# Editing a nanobody against a TonB C-terminal domain

A tyrosine sits among valines and lysines on one helix of the target, a TonB C-terminal domain-containing protein from a Chitinophagaceae bacterium. The site also takes in a second helical stretch and two loops. The binder is a nanobody of 113 residues, with three variable loops called CDR1, CDR2 and CDR3.

Target sequence, possibly one domain of the protein: MKRQKLKRPPVQHRTRKVGELVEAVHQWPEFPGGGDVFMKYLDKVGKDVGEFLPKGVTKAYVQVEFIVDKDGVPVNFKILKGVKEGEELEDELIIRMEDMGTWKPALLHGKPVAKKMIQTITVEKP

Starting nanobody: QVQLQESGGGLVQAGGSLRLSCAASGNTDSFGDSGWYRQAPGKEREFVAAIFNGGITIYADSVKGRFTISRDNAKNTVYLQMNSLKPEDTAVYYCASAFTRYWGQGTQVTVSS

Predicted complex (target, then binder):
Amino acid sequence: MKRQKLKRPPVQHRTRKVGELVEAVHQWPEFPGGGDVFMKYLDKVGKDVGEFLPKGVTKAYVQVEFIVDKDGVPVNFKILKGVKEGEELEDELIIRMEDMGTWKPALLHGKPVAKKMIQTITVEKP
Amino acid sequence: QVQLQESGGGLVQAGGSLRLSCAASGNTDSFGDSGWYRQAPGKEREFVAAIFNGGITIYADSVKGRFTISRDNAKNTVYLQMNSLKPEDTAVYYCASAFTRYWGQGTQVTVSS
């Protein structure tokens, strides 16, 4: 008797209460190691999740919103523009983006504040 | 506070290999995000490799294919395996934890031609 494939269990993503978000800051959040390291991280993630693209899709652009909180932790990920039938891809993407580590938080008047970030990720089958 | 101790540096001929270790002690709850940086005399510190909590690894273009970062969570230790070493790899190598929040004191790697 063949076993049926189990459905993918629900994925929980990191959420935090961040309070009211500011629109402008004196210093934006900075990825640890700087922007070049951030771009390399995103390139790696986009390639790694390519296997989860829906059937018939070989490339997609996923727009992700998240917050870097006042402690530098990336939280509250939300897909702004996703892929049709791409729920698994989007979950796998968020899992890997949550692993970004601790950023330098945004600064307003010398104090760390939570700041919303929007990032487009290029997802591509090898 | 996290304290980091590098080891494994030394003098090696071009083409040779070294394995660097970075052992963490103290409050290590956030240790999983770790990296290696290096600084040659008269130059700015540059990124070498990083390993993230989920196991993703990234490398500077100058070392990709030659260097491998890995982690032993049971020992709170991060490693950098350096193969096919070149004189250009000569530098003090620094381990960093919580990315660039905590730094070790560095270990010298010298690659002779």

Residues are numbered sequentially along each chain, with no antibody scheme. All structures and binding outcomes here are computed, and none is measured. Each variant is built on, and compared with, the best design so far, called the baseline. The first baseline is the starting nanobody, which has no reliably predicted position on the target.

## G54T

Assuming the G54T variant were built, would it beat the baseline at binding the target? Probably not; it is predicted to fall short. Threonine puts a branched side chain into CDR2 where glycine has none, which may restrict the loop. Neither design docks convincingly, however, so no contact explains the difference.

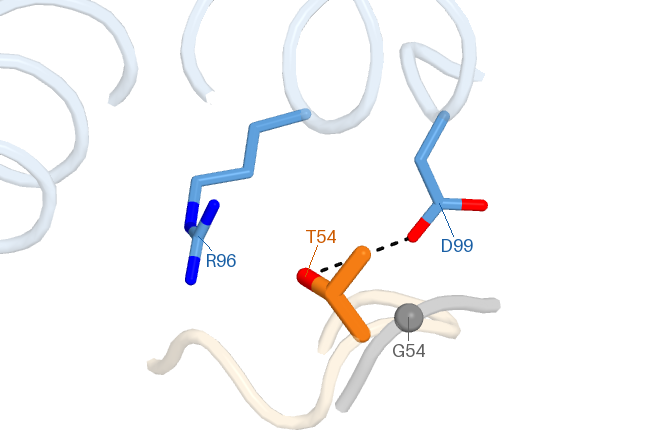
G54T near target R96 and D99, with the old side chain gray, the new one orange and target residues blue. These views use one predicted model apiece and draw its polar contacts as dashes; only those that persist from model to model count as bonds in the text.

## N53R

Briefly, what does N53R do to predicted binding? It improves it. With asparagine at this CDR2 position the complex is ill defined, whereas with arginine it takes shape, and the new residue rests against target D99. A long, positively charged side chain plausibly suits that acidic partner. N53R enters the baseline.

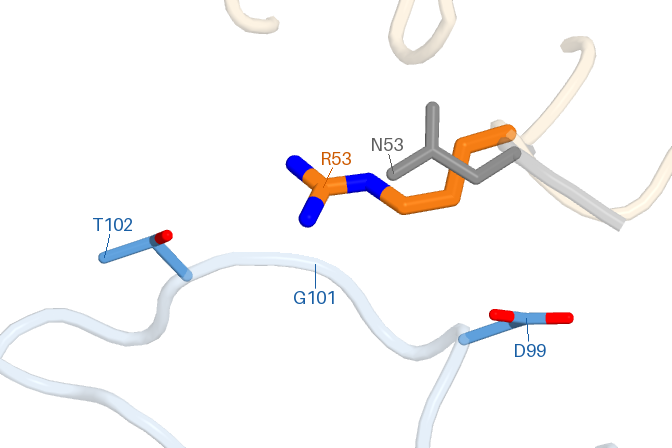
N53R with target D99, G101 and T102.

## F52R

Would you expect F52R to destabilise the complex? Yes, it is predicted to be severely destabilised. The binder's F52, in CDR2, nestles against target F31, Y41 and M100, and with arginine there the nanobody has no dependable placement. That aromatic and hydrophobic cluster probably offers little to compensate a buried charge.

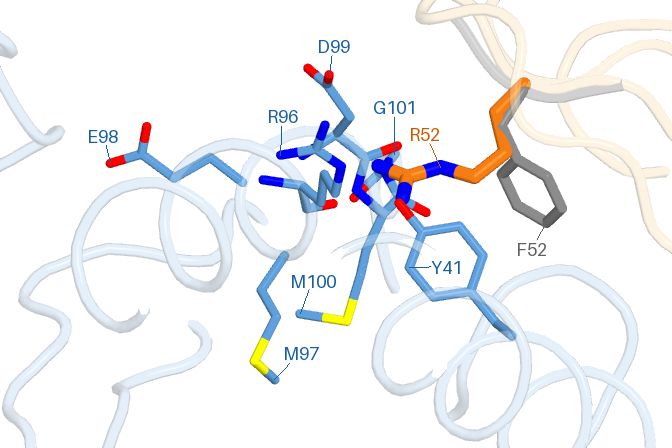
F52R, laid onto the earlier design's pose, with target residues including Y41, D99 and M100.

## R53Y

Is the R53Y variant an improvement over the baseline? No, it is a large step backward in predicted binding. Arginine lies against target D99, but tyrosine leaves the docking uncertain. Although also large, tyrosine is neutral and stiffer, suggesting that bulk alone is not enough beside this aspartate.

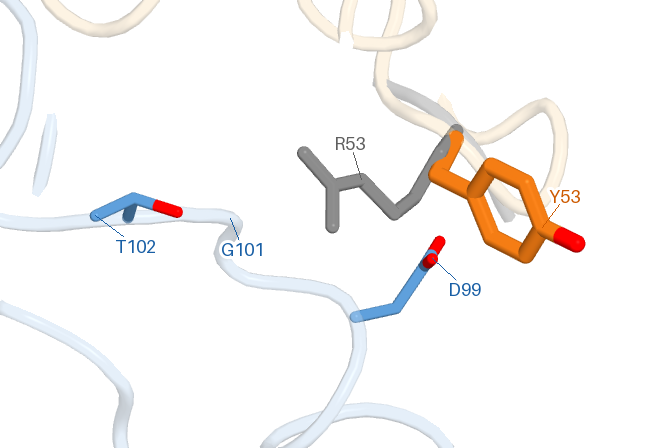
R53Y with target D99, G101 and T102.

## R53P and G54S

Would R53P with G54S compromise the binder's hold on the target? Yes, the modelled hold is badly compromised. In the baseline, binder R53 meets target D99 and binder G54 grazes it; the variant finds no settled position. Proline removes the charge and constrains the backbone, but serine arrives with it, so the blame cannot be divided.

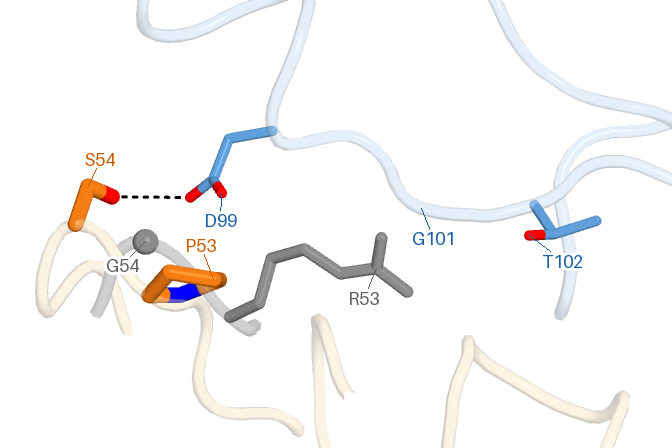
R53P and G54S with target D99, G101 and T102.

## F52W

True or false: the F52W variant would outperform the baseline. False, it is predicted to underperform. Tryptophan keeps the aromatic character, yet the fit against target F31, Y41 and M100 gives way to an uncertain placement. The penalty is smaller than for arginine, as if the cluster prefers a ring but has limited room.

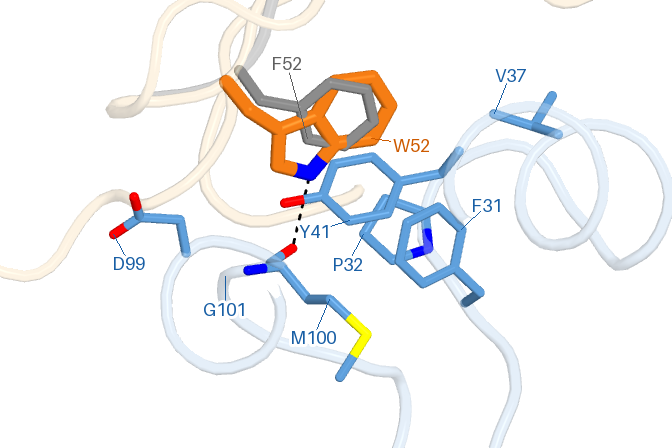
F52W with target residues including F31, Y41 and M100.

## G32R

If the G32R variant were built, would it beat the baseline? Most likely, yes, according to the prediction. Neither glycine nor arginine at this CDR1 position keeps a consistent contact with the target, so the contacts do not explain the gain. An effect on loop shape or overall charge is possible. G32R is carried forward.

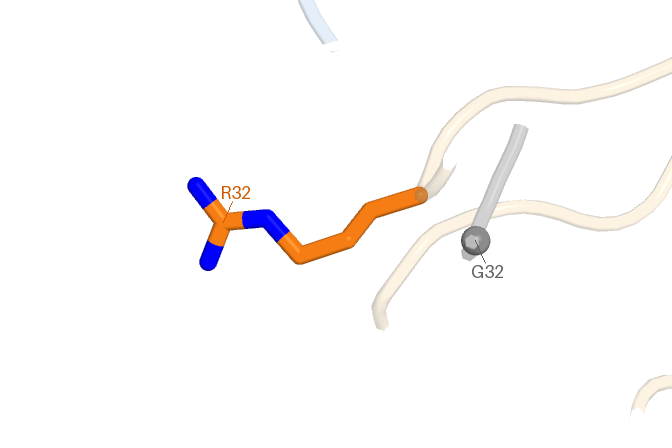
G32R, with no target residue close enough to be drawn.

## A98D

How does A98D affect predicted binding? It impairs it. Alanine in CDR3 makes no lasting contact, and aspartate only brushes target T102. Meanwhile, binder I58 in CDR2 loses its contact with target Y41. The new charge may shift the nanobody while gaining little in return.

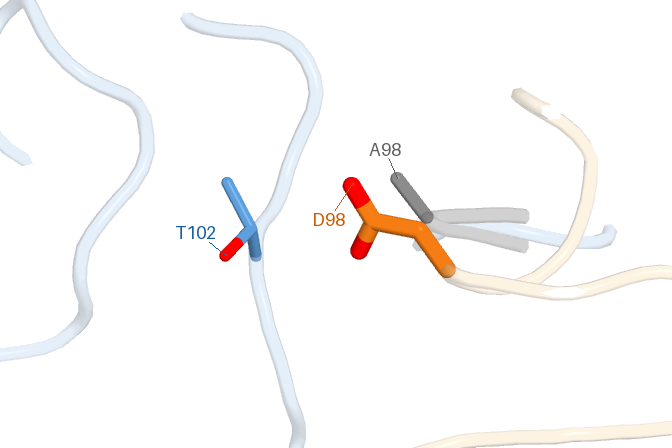
A98D with target T102.

## F99I

Would you expect F99I to destabilise the complex? No, the complex is likely stabilised. The binder's phenylalanine in CDR3 covers target P32 and G33, while isoleucine touches only P32. Fewer contacts can evidently accompany a better prediction, perhaps because a smaller side chain sits more easily against this loop. F99I joins the baseline.

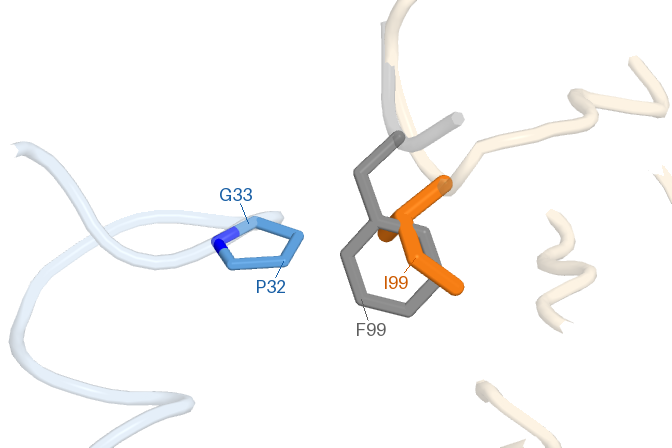
F99I with target P32 and G33.

## A98D and I99S

Is the variant with A98D and I99S an improvement? Yes, it is predicted to bind better. Binder residue 98 trades a glancing contact with target P32 for one with T102. Binder S99 keeps isoleucine's contact with P32, adds T102 and forms a hydrogen bond to the T102 backbone. In the framework, binder Y37 now meets target G33 and hydrogen-bonds to its backbone, while binder I58 reaches target V37.

A small polar side chain plausibly suits the exposed backbone of a loop. A98D hurt on an earlier baseline, which makes serine the tempting explanation, but I99S is never tested alone. Both edits are kept.

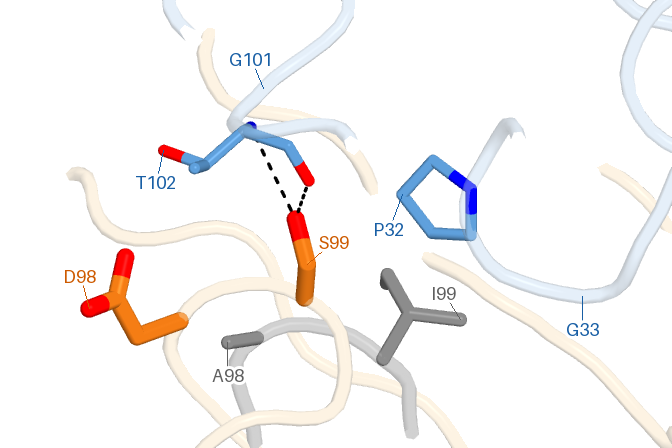
A98D and I99S with target P32, G33, G101 and T102.

## F31L and S99F

Would F31L with S99F compromise the hold on the target? Yes, it is predicted to loosen greatly. Binder position 31, in CDR1, has no regular target contact with either side chain. Phenylalanine at binder position 99 still meets target P32 but gives up T102 and the hydrogen bond. Binder Y37 also loses target G33, and binder I58 loses target Y41. This fits a preference for a small residue at 99, though F31L could contribute by altering CDR1.

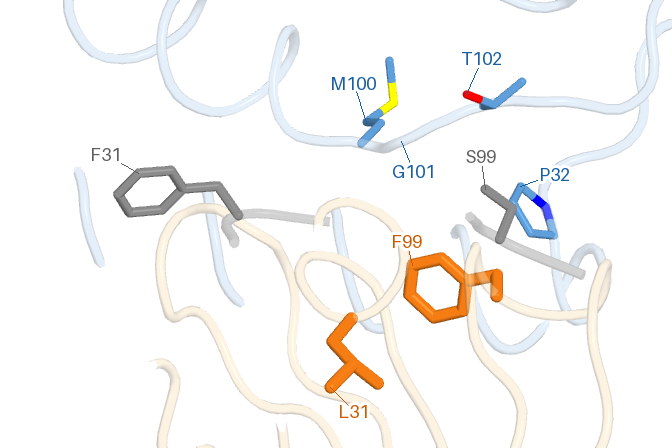
F31L and S99F with target P32, M100, G101 and T102.

## D33F and R53T

True or false: the variant with D33F and R53T would outperform the baseline. False, it is predicted to do far worse. Binder D33, in CDR1, skims target G101 and T102, whereas phenylalanine leans on target P32. Binder T53 fails to keep arginine's contact with target D99. Binder R32 also comes near target R14, a potentially repulsive pairing, and binder I58 leaves target V37. This variant alone cannot separate the two edits.

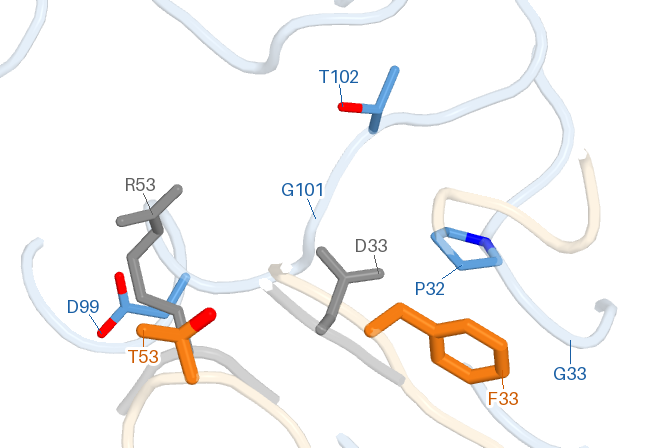
D33F and R53T with target residues including P32, D99, G101 and T102.

## I58W

Assuming the I58W variant were built, would it beat the baseline? Probably not; it is predicted to fall far short. Binder I58, in CDR2, fits against target V37, K40 and Y41 on the helix. With tryptophan, the nanobody cannot be placed reliably. The broad ring is probably too large for the space.

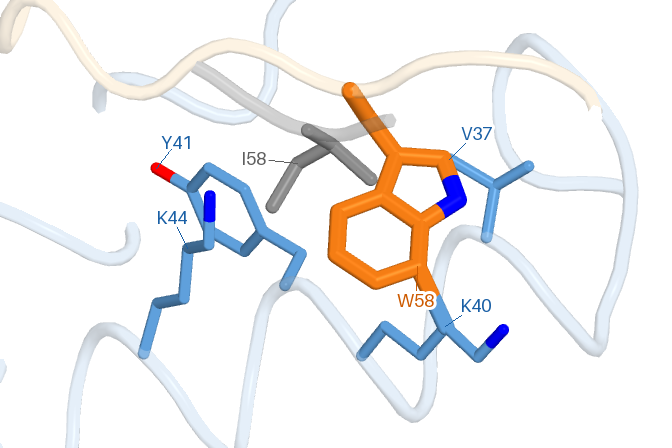
I58W with target V37, K40, Y41 and K44.

## I58E

Briefly, what does I58E do to predicted binding? It impairs it sharply. Glutamate might seem a natural partner for target K40, but isoleucine's contacts with target V37, K40 and Y41 give way to an unresolved complex. Together with I58W, this suggests a need for a compact hydrophobic side chain. The carbon stem of a lysine can itself serve as a nonpolar surface.

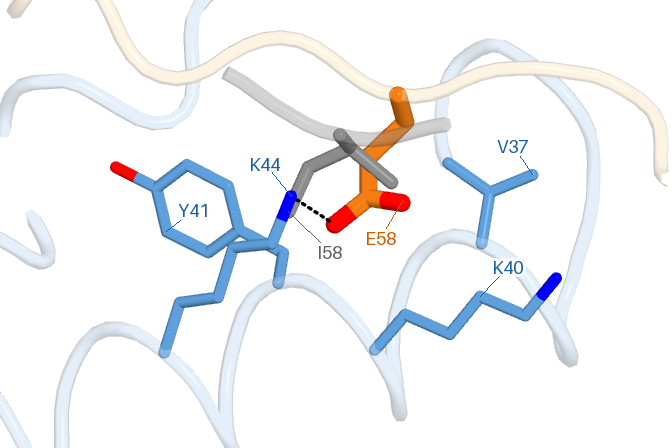
I58E with target V37, K40, Y41 and K44.

## D33F

Would you expect D33F alone to destabilise the complex? Yes, it is likely destabilised. Phenylalanine again swaps light contact with target G101 and T102 for P32. Binder S99 no longer rests on P32, nor binder Y37 on target G33, so the ring may crowd out its neighbours. Binder R32 gains target G101 but again approaches target R14. The drop is smaller than with R53T included, which supports the value of binder R53.

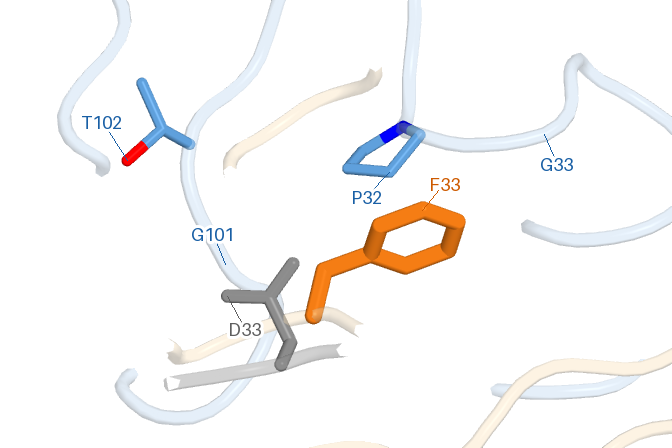
D33F with target P32, G33, G101 and T102.

## G54L

Is the G54L variant an improvement over the baseline? Yes, the prediction improves. Glycine only grazes target D99, whereas leucine lies against target I95 and D99, and the backbones of binder residues 53 and 54 both gain hydrogen bonds to D99. Binder F47 picks up target K40, and binder I56 moves from target K44 to R96. In exchange, binder Y37 loses its hydrogen bond to target G33, and binder I58 leaves target V37.

Leucine probably supplies hydrophobic reach toward I95. The shorter threonine did not help here, although it was tried on a different baseline. G54L is carried forward.

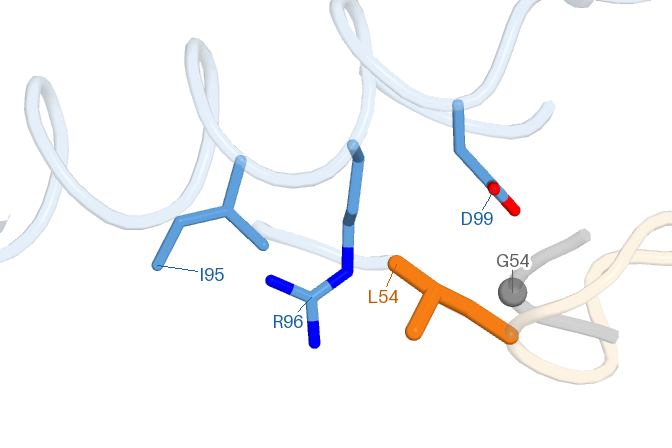
G54L with target I95, R96 and D99.

## D33R

Would D33R compromise the hold on the target? Yes, the modelled hold weakens. Binder D33 only skims target G101, while arginine presses against both P32 and G101. Binder L54 gains target R96 and binder I56 gains target K44 and V45, though binder F47 loses target K40. These mostly added contacts do not explain the decline. Since phenylalanine also fares worse, position 33 may favor a short side chain, a negative charge or both.

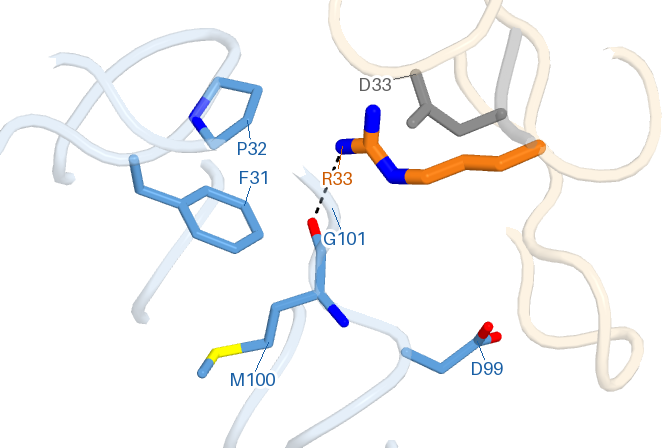
D33R with target residues including P32 and G101.

## Y59V

True or false: the Y59V variant would outperform the baseline. False, it is predicted to underperform by a wide margin. Tyrosine and valine at this CDR2 position both make only slight contact with target K40, so the direct contact explains little. Elsewhere, binder F47 shifts from target K40 to G33, binder I56 loses target R96, and binder T100 loses target P32. Binder R53 and L54 gain contact with target D99 and R96, respectively. The tyrosine may support the nanobody's own binding surface.

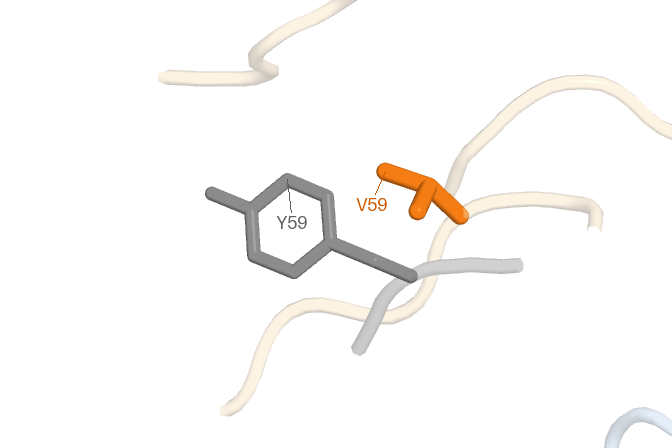
Y59V, with no target residue close enough to be drawn.

## What this target wants from a binder

The best design is the baseline established by G54L, which differs from the start by G32R, N53R, G54L, A98D and F99S. It is predicted to bind far better than the starting nanobody, with a confidently modelled interface.

Final sequence: QVQLQESGGGLVQAGGSLRLSCAASGNTDSFRDSGWYRQAPGKEREFVAAIFRLGITIYADSVKGRFTISRDNAKNTVYLQMNSLKPEDTAVYYCASDSTRYWGQGTQVTVSS

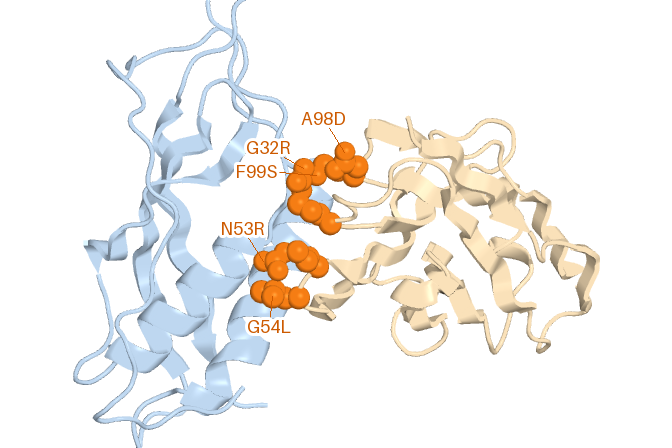
The whole final complex, with the target pale blue, the binder pale orange and the side chains that differ from the start as orange spheres.

The predictions favor a hydrophobic centre supplied by CDR2. Binder F52 sits against target F31, Y41 and M100, and binder I58 against target K40, Y41 and K44. Binder I56 adds contact with target Y41 and R96, and binder F47 with target V37 and K40. Size appears to matter as well as chemistry, since positions 52 and 58 both fare worse with tryptophan or with the charged residues tried.

Around that centre, the predictions favor well-matched polar partners. Target D99 forms a salt bridge with binder R53 and accepts backbone hydrogen bonds from binder R53 and L54, while the leucine covers target I95. Binder D61 forms a salt bridge with target K40. At the target's loops, a small serine at binder position 99, kept together with D98, meets P32 and hydrogen-bonds to the T102 backbone, with binder T100 on P32 and binder Y37 on G33.

The predictions argue against giving up the binder's R53, putting bulky side chains at its positions 33 or 99, or trimming its Y59 to valine. They also favor binder R32 despite its lack of a steady target contact, so residues that make little or no contact deserve care too.